# Antibody substitutions against a Brevibacillus CxxH/CxxC protein

The target is the CxxH/CxxC protein from Brevibacillus: MAKTIVIQGKETPLHEEHPIRVSCMEHIETELDDYVNYHDVAPDTFSIDEVELGEIPATCMECNQPGKIVLLHVKGM

Starting antibody Fv, numbered sequentially along its heavy (H:) and light (L:) chains: VH: QVQLVQSGAEVKKPGASVKVSCKAFGYNFTRYIIHWVRQAPGQGLEWVGWILTVLGITNYAQKFQGRVTMTRDTSISTAYMELSRLRSDDTAVYYCARIRPRSLEFAIWGQGTMVTVSS VL: DIQMTQSPSSVSASVGDRVTIACRASESIRNKLNWYQQRPGKAPQLLIYAGSNLQSGVPSRFSGSGSGTDFTLTINSLQPEDFATYYCQQNKSYPYTFGGGTKLEIK

Co-folded model of the target and the binder:
Amino acid sequence: MAKTIVIQGKETPLHEEHPIRVSCMEHIETELDDYVNYHDVAPDTFSIDEVELGEIPATCMECNQPGKIVLLHVKGM
Amino acid sequence: QVQLVQSGAEVKKPGASVKVSCKAFGYNFTRYIIHWVRQAPGQGLEWVGWILTVLGITNYAQKFQGRVTMTRDTSISTAYMELSRLRSDDTAVYYCARIRPRSLEFAIWGQGTMVTVSS
Amino acid sequence: DIQMTQSPSSVSASVGDRVTIACRASESIRNKLNWYQQRPGKAPQLLIYAGSNLQSGVPSRFSGSGSGTDFTLTINSLQPEDFATYYCQQNKSYPYTFGGGTKLEIK
Repeated sequence: MAKTIVIQGKETPLHEEHPIRVSCMEHIETELDDYVNYHDVAPDTFSIDEVELGEIPATCMECNQPGKIVLLHVKGM
Repeated sequence: QVQLVQSGAEVKKPGASVKVSCKAFGYNFTRYIIHWVRQAPGQGLEWVGWILTVLGITNYAQKFQGRVTMTRDTSISTAYMELSRLRSDDTAVYYCARIRPRSLEFAIWGQGTMVTVSS
Repeated sequence: DIQMTQSPSSVSASVGDRVTIACRASESIRNKLNWYQQRPGKAPQLLIYAGSNLQSGVPSRFSGSGSGTDFTLTINSLQPEDFATYYCQQNKSYPYTFGGGTKLEIK
């Protein structure tokens, strides 16, 4: 199955093997570093306002505060 | 080979603005946040803020909010810090710095840029 | 903001001496404490990270200890090249904050 998410109103295909992560301003540096270390890829980043997360919580996965930045890996770029 | 190289020293009058550059070499510039830290003569180190280079999103220390602007140009792997409405107590060496992966400590520093604010 | 209190502000010591520098955080920072050495006219250089881990290339006479709020940098058998200013810094939360520094003068 192709995995997609809406970014800036456009259905966008994702690499299924790489997760969608949500970070606050406090933890963005940690989240970026972890993404590269665990997945060996620099994630694509978007403001949380640009992404329709659906059932994914809009909270920082490190501390549960409101999320600001979404990390994911877009297919083709 | 990872290196940060900063622009040269600046002399400014009170009320002016200064823009310091920090060019990155030897790594993928958009994968790391660039921090700015300053040091007044004979004084300690003070964190100014950071810029998320891929998005241009910034986080400033409260005391600089409203006077500092951090930007970048990803096409030339360069970060900038602009400080406006300069006062004599803004006289300092301004450093850009990058963390080491996995441990978030400042392992990579630019050489520093002296900014002198005098009448 | 997490305040970092560093003591002493300066110390004079002889080659071969043991020097201890203290750093205290205003709240627990677990082990998120770094030590930097700064020679005159140079950028700071990392010595110790995560409280006690020695950065690659740093002589073994440097050691760090502590966790929570109280941290110590120790220099055993002081050498002439250790003349510098030393800073602690917390990287637990923004704003990242530094101690006031300790200037080490060799007599």

All structures here are models, and the changes in binding are computed estimates that no experiment has tested.

## CDR-H3 and the helical surface

What happens when H:Arg102 changes to Gly?

Computed binding stays about level, and the start remains the working design. Arginine rests against target Asn37 and makes a backbone hydrogen bond to Asp33, while glycine only grazes both. These contacts appear dispensable here.

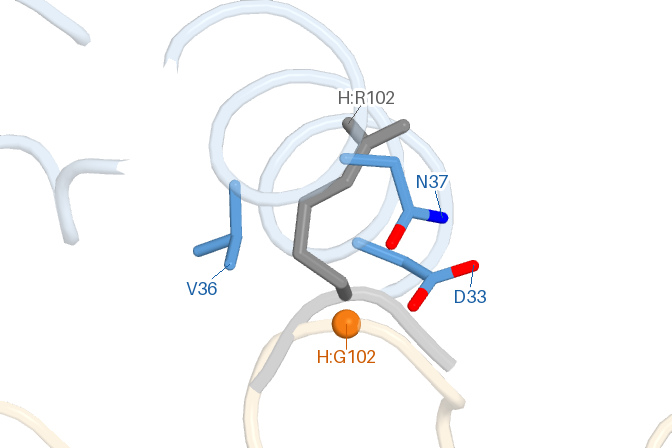
H:Arg102 to Gly near target Asp33, Val36 and Asn37, with the old binder overlaid on the new pose (old side chain gray, new orange, target blue). Throughout, dashed lines are the polar contacts of just the one model drawn; the discussion ignores those that don't recur across predictions.

How does the neighboring substitution, H:Ser103 to Thr, fare?

Predicted affinity is lower, so serine stays. It has only a marginal contact with target Asp33, and the threonine variant cannot be placed reliably, leaving the loss unexplained.

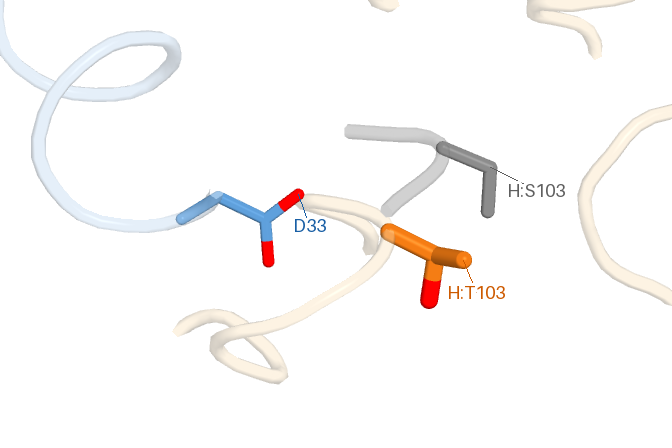
H:Ser103 to Thr beside target Asp33.

## The strands and the nearby helical surface

In CDR-H2, what does H:Ile57 to Phe do?

Computed binding goes up, and phenylalanine joins the working design. Both side chains lie against target Met25, in a helix, and Ile69, in a strand. The larger ring probably fills this hydrophobic patch more fully.

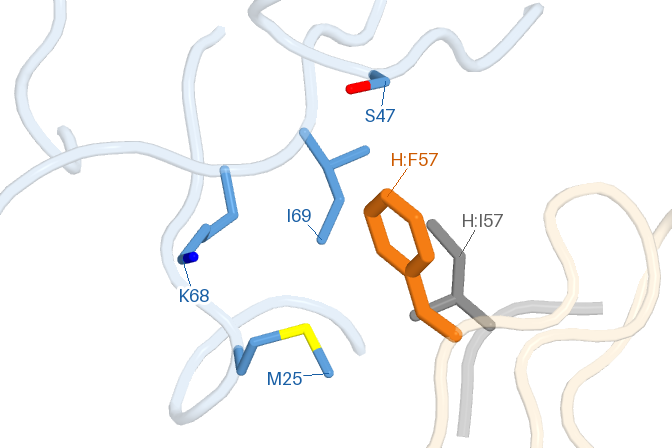
H:Ile57 to Phe with target Met25, Ser47, Lys68 and Ile69.

What follows from pairing H:Val54 to Asn with H:Pro101 to Arg?

The variant has higher predicted affinity, and both substitutions are kept. Valine hardly reaches target Thr45, whereas asparagine's polar amide hydrogen-bonds to both its backbone and its side chain. In CDR-H3, position 101 trades a faint contact with target Val36 for one with Asp33, and L:Tyr94 loses its packing against target Glu29. The new hydrogen bonds are a plausible cause, but neither substitution is tested alone.

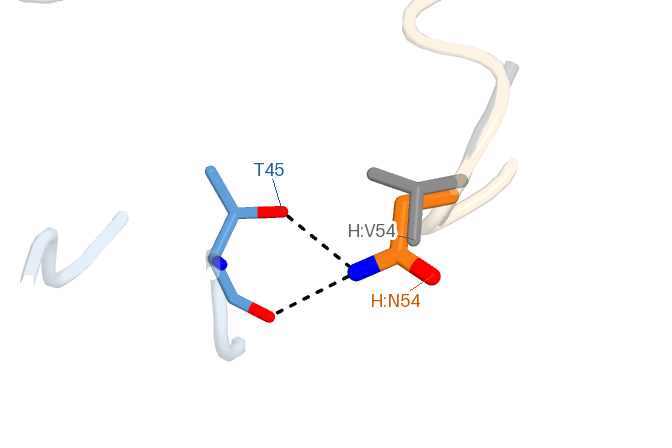
H:Val54 to Asn beside target Thr45.

What if H:Arg101 then changes to His?

Computed binding rises, so histidine is carried forward. Where arginine only brushes target Asp33, the histidine ring settles against Val36. Covering that nonpolar side chain may account for the gain.

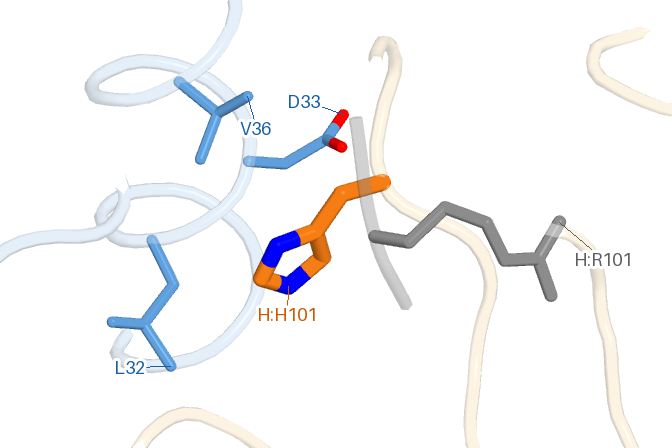
H:Arg101 to His near target Leu32, Asp33 and Val36.

How does the design respond to H:Arg31 to Gly together with H:Leu55 to Arg?

Predicted affinity is far lower, and neither is kept. In CDR-H1, glycine gives up arginine's salt bridge to target Asp44, its packing against Ala42 and its hydrogen bond to the Ala42 backbone. In CDR-H2, leucine lies against target Thr45, Phe46 and Ile69. Its replacement loses Ile69, though it bonds to the Thr45 backbone and forms a salt bridge with Glu50. H:Phe57 also leaves target Met25. The new contacts, including some elsewhere, apparently cannot offset these losses.

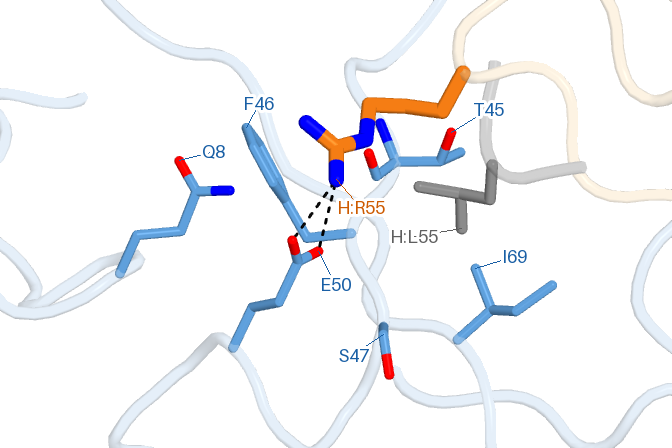
H:Leu55 to Arg among target Thr45, Phe46, Glu50 and Ile69.

## The helical surface and the adjoining loop

Back in CDR-H3, what is the effect of H:Ser103 to Leu?

Computed binding is essentially unchanged, and serine is retained. Serine now skims target Val36, while leucine presses against Val36, Asp40 and Val41, and H:Arg31 gains packing against target Asp44. Extra contact does not automatically raise predicted affinity.

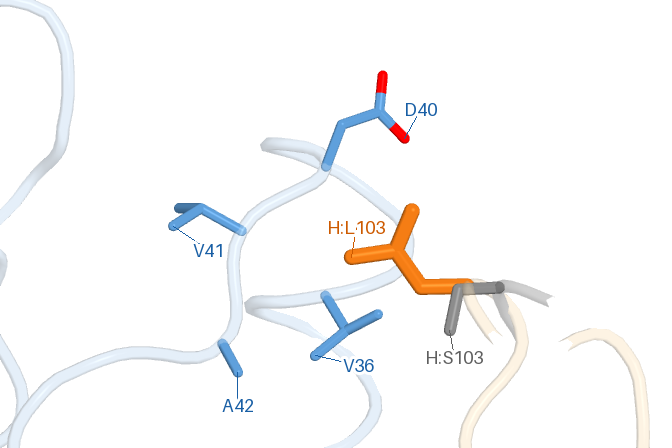
H:Ser103 to Leu near target Val36, Asp40, Val41 and Ala42.

In CDR-L3, what comes of L:Tyr94 to Arg?

Computed binding drops sharply, so tyrosine stays. It lies against target Glu26, makes a backbone hydrogen bond to it and also hydrogen-bonds to Glu29. Arginine might seem suited to two glutamates, but the variant has no dependable modeled pose. The site may need tyrosine's shape more than a complementary charge.

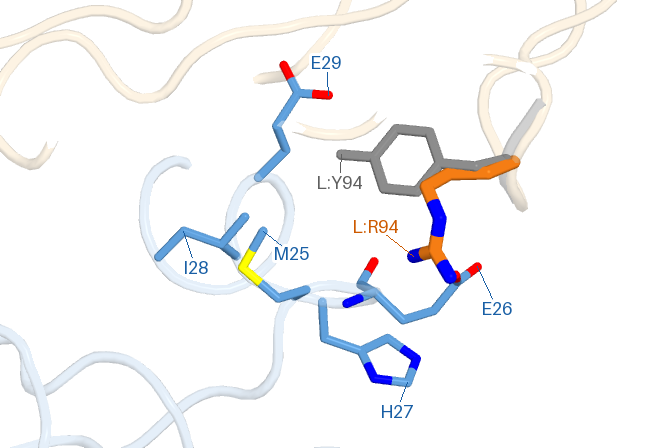
L:Tyr94 to Arg, overlaid on the earlier design's pose, near target Met25 through Glu29.

What results from H:Arg31 to Leu plus H:Leu55 to Ala?

Predicted affinity is much lower, and the pair is dropped. H:Leu31 still meets target Ala42 but cannot make arginine's hydrogen bond or salt bridge. The short H:Ala55 keeps target Thr45 and loses Phe46 and Ile69, while H:Leu52 gains contact with Thr45. Reduced hydrophobic coverage is a plausible cause, although the two substitutions cannot be separated.

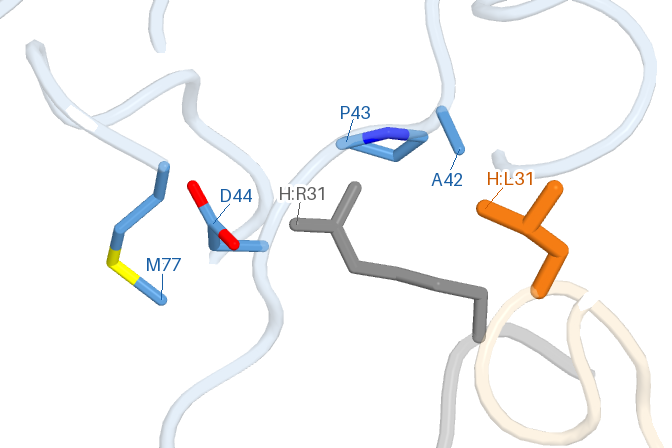
H:Arg31 to Leu near target Ala42, Pro43, Asp44 and Met77.

How do two CDR-H3 substitutions, H:Ile99 to His and H:Arg102 to Tyr, perform together?

Computed binding goes down, leaving the working design as it was. Either residue at 99 makes only slight contact with target Glu29. H:Arg102 at this stage hydrogen-bonds to target Asn37 and forms a salt bridge with Asp40, whereas tyrosine lies against Val36 and hydrogen-bonds to Asp40. L:Tyr94 also loses its backbone hydrogen bond to target Glu26. Since glycine was tolerated at 102 earlier, losing arginine may not be the whole explanation.

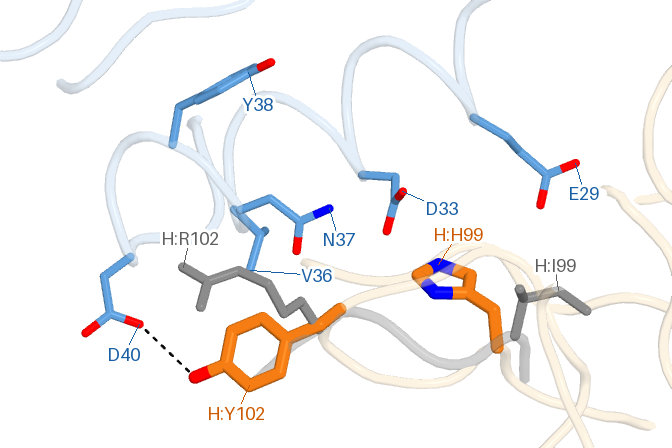
H:Ile99 to His and H:Arg102 to Tyr with target Glu29, Val36, Asn37 and Asp40.

## CDR-H2 across helix and strands

What does H:Trp50 to Lys do?

It sends computed binding far down and is rejected. Tryptophan's broad ring covers target Met25 and Ile28. The lysine variant cannot be positioned with confidence, but a thin, charged side chain is presumably a poor match for these nonpolar residues.

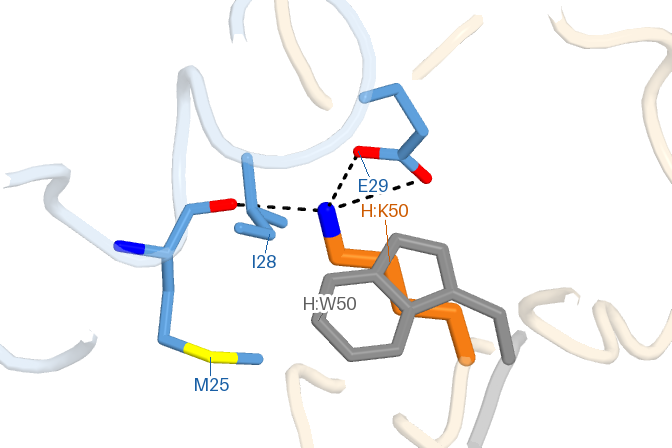
H:Trp50 to Lys near target Met25, Ile28 and Glu29.

What about H:Leu55 to Tyr combined with L:Ser93 to Arg?

Predicted affinity is far lower, so both are discarded. Tyrosine keeps target Phe46 but exchanges Thr45 and Ile69 for Ser47 and Glu50, hydrogen-bonding to the latter. In CDR-L3, serine's faint contact with target Glu26 gives way to an arginine with no stable partner. Each replacement of H:Leu55 loses target Ile69 and fares badly, which suggests leucine's fit matters, though each comes with a second substitution.

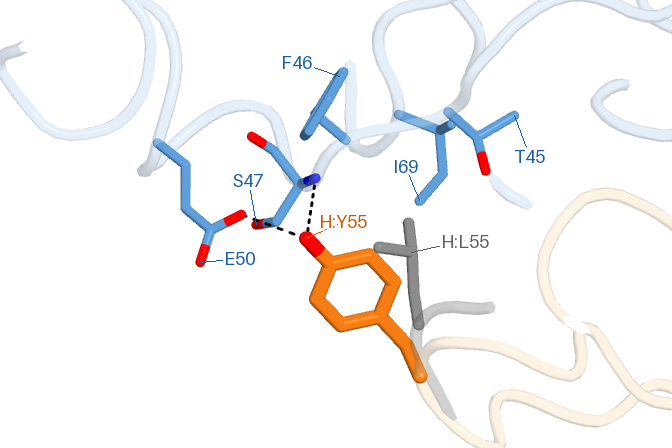
H:Leu55 to Tyr among target Thr45, Phe46, Ser47, Glu50 and Ile69.

## CDR-H1, CDR-H3 and the periphery

What happens with H:Arg31 to His and H:Glu105 to Ala?

Computed binding goes up strongly, and both enter the working design. Histidine stays against target Ala42 without arginine's hydrogen bond or Asp44 salt bridge, so those bonds appear unnecessary. Neither residue at 105, in CDR-H3, contacts the target steadily. Elsewhere, H:His35 gains packing against target Glu29 and H:Leu104 against Thr30, while L:Tyr96 loses its packing against Glu29. Removing a negative charge may help against this acidic target, but the contacts do not settle which substitution is responsible.

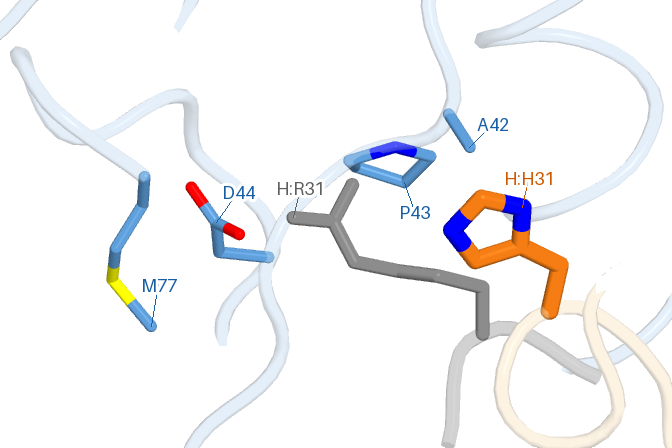
H:Arg31 to His near target Ala42, Pro43, Asp44 and Met77.

How does H:Arg101's return fare, when H:His101 to Arg is paired with L:Arg30 to Ser?

Predicted affinity is higher, and both are adopted. Histidine hydrogen-bonds to target Asp33 and rests on Val36. Arginine now lies against both and forms a salt bridge with Asp33, while position 30 in CDR-L1 has no lasting contact before or after. Arginine ranked below histidine earlier, when it missed Val36, so its value may depend on its surroundings. The light-chain substitution could also supply the gain.

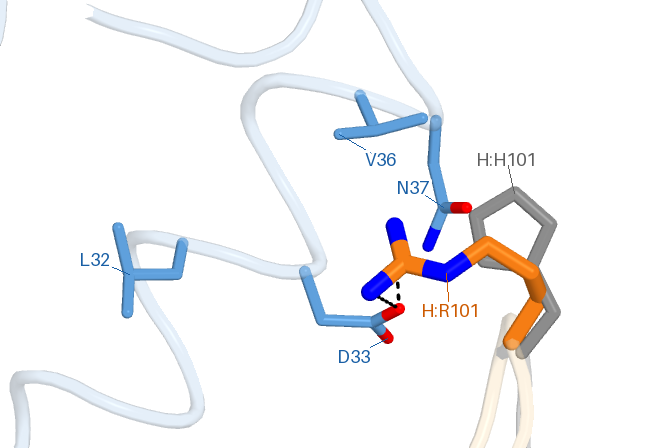
H:His101 to Arg near target Leu32, Asp33, Val36 and Asn37.

What is the result of H:Arg100 to Tyr?

Computed binding falls steeply, so arginine stays. It only grazes target Asp33, tyrosine finds no consistent partner, and H:Leu104 gains packing against Asp33. These contacts do not explain so large a loss. Arginine may support the loop's shape or contribute useful positive charge.

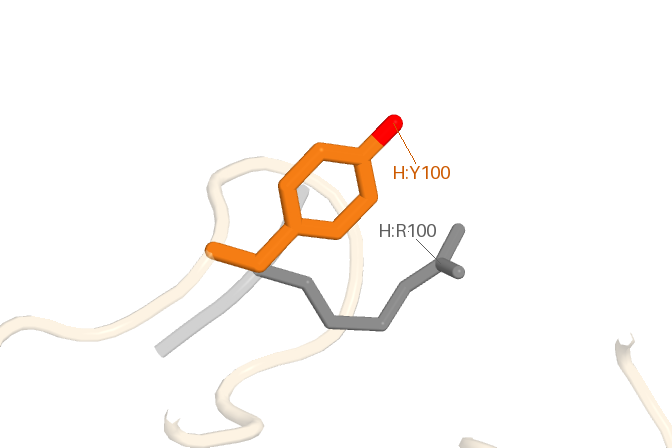
H:Arg100 to Tyr, with no target residue near enough to draw.

## The whole interface

The best design has far higher predicted affinity than the start and carries H:Arg31 to His, H:Val54 to Asn, H:Ile57 to Phe, H:Pro101 to Arg, H:Glu105 to Ala and L:Arg30 to Ser.

Its sequence is: VH: QVQLVQSGAEVKKPGASVKVSCKAFGYNFTHYIIHWVRQAPGQGLEWVGWILTNLGFTNYAQKFQGRVTMTRDTSISTAYMELSRLRSDDTAVYYCARIRRRSLAFAIWGQGTMVTVSS VL: DIQMTQSPSSVSASVGDRVTIACRASESISNKLNWYQQRPGKAPQLLIYAGSNLQSGVPSRFSGSGSGTDFTLTINSLQPEDFATYYCQQNKSYPYTFGGGTKLEIK

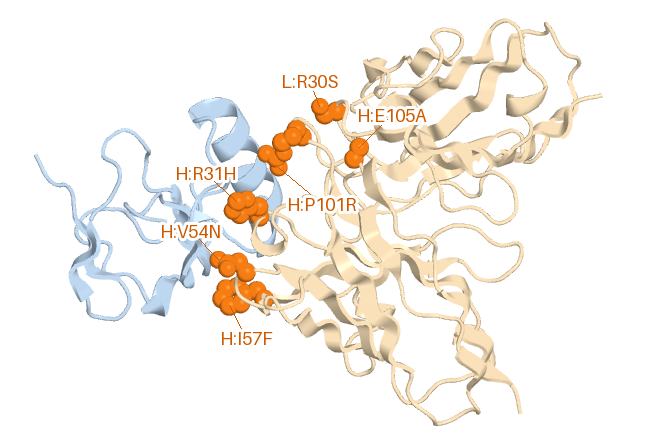
The final complex, with the target pale blue, the binder pale orange and side chains that differ from the start as orange spheres.

The predictions favor large hydrophobic side chains in CDR-H2. In the confidently modeled final interface, H:Trp50 covers target Met25 and Ile28, H:Leu55 covers Thr45, Phe46 and Ile69, and H:Phe57 spans Met25, Ser47 and Ile69.

Around this patch they favor well-placed polar partners: H:Asn54 for target Thr45, H:His35 for Glu29, L:Tyr94 for Glu26, and a residue at H:101 that reaches both Asp33 and Val36. Nonpolar H:Ile99 and H:Leu104 rest against target Glu29, and H:His31, favored together with H:Ala105, meets Ala42.

The predictions argue against putting a positive charge in place of H:Trp50 or L:Tyr94, despite the target's acidity. They also disfavor tyrosine at H:100, threonine at H:103 and, on the evidence of paired substitutions, replacing H:Leu55.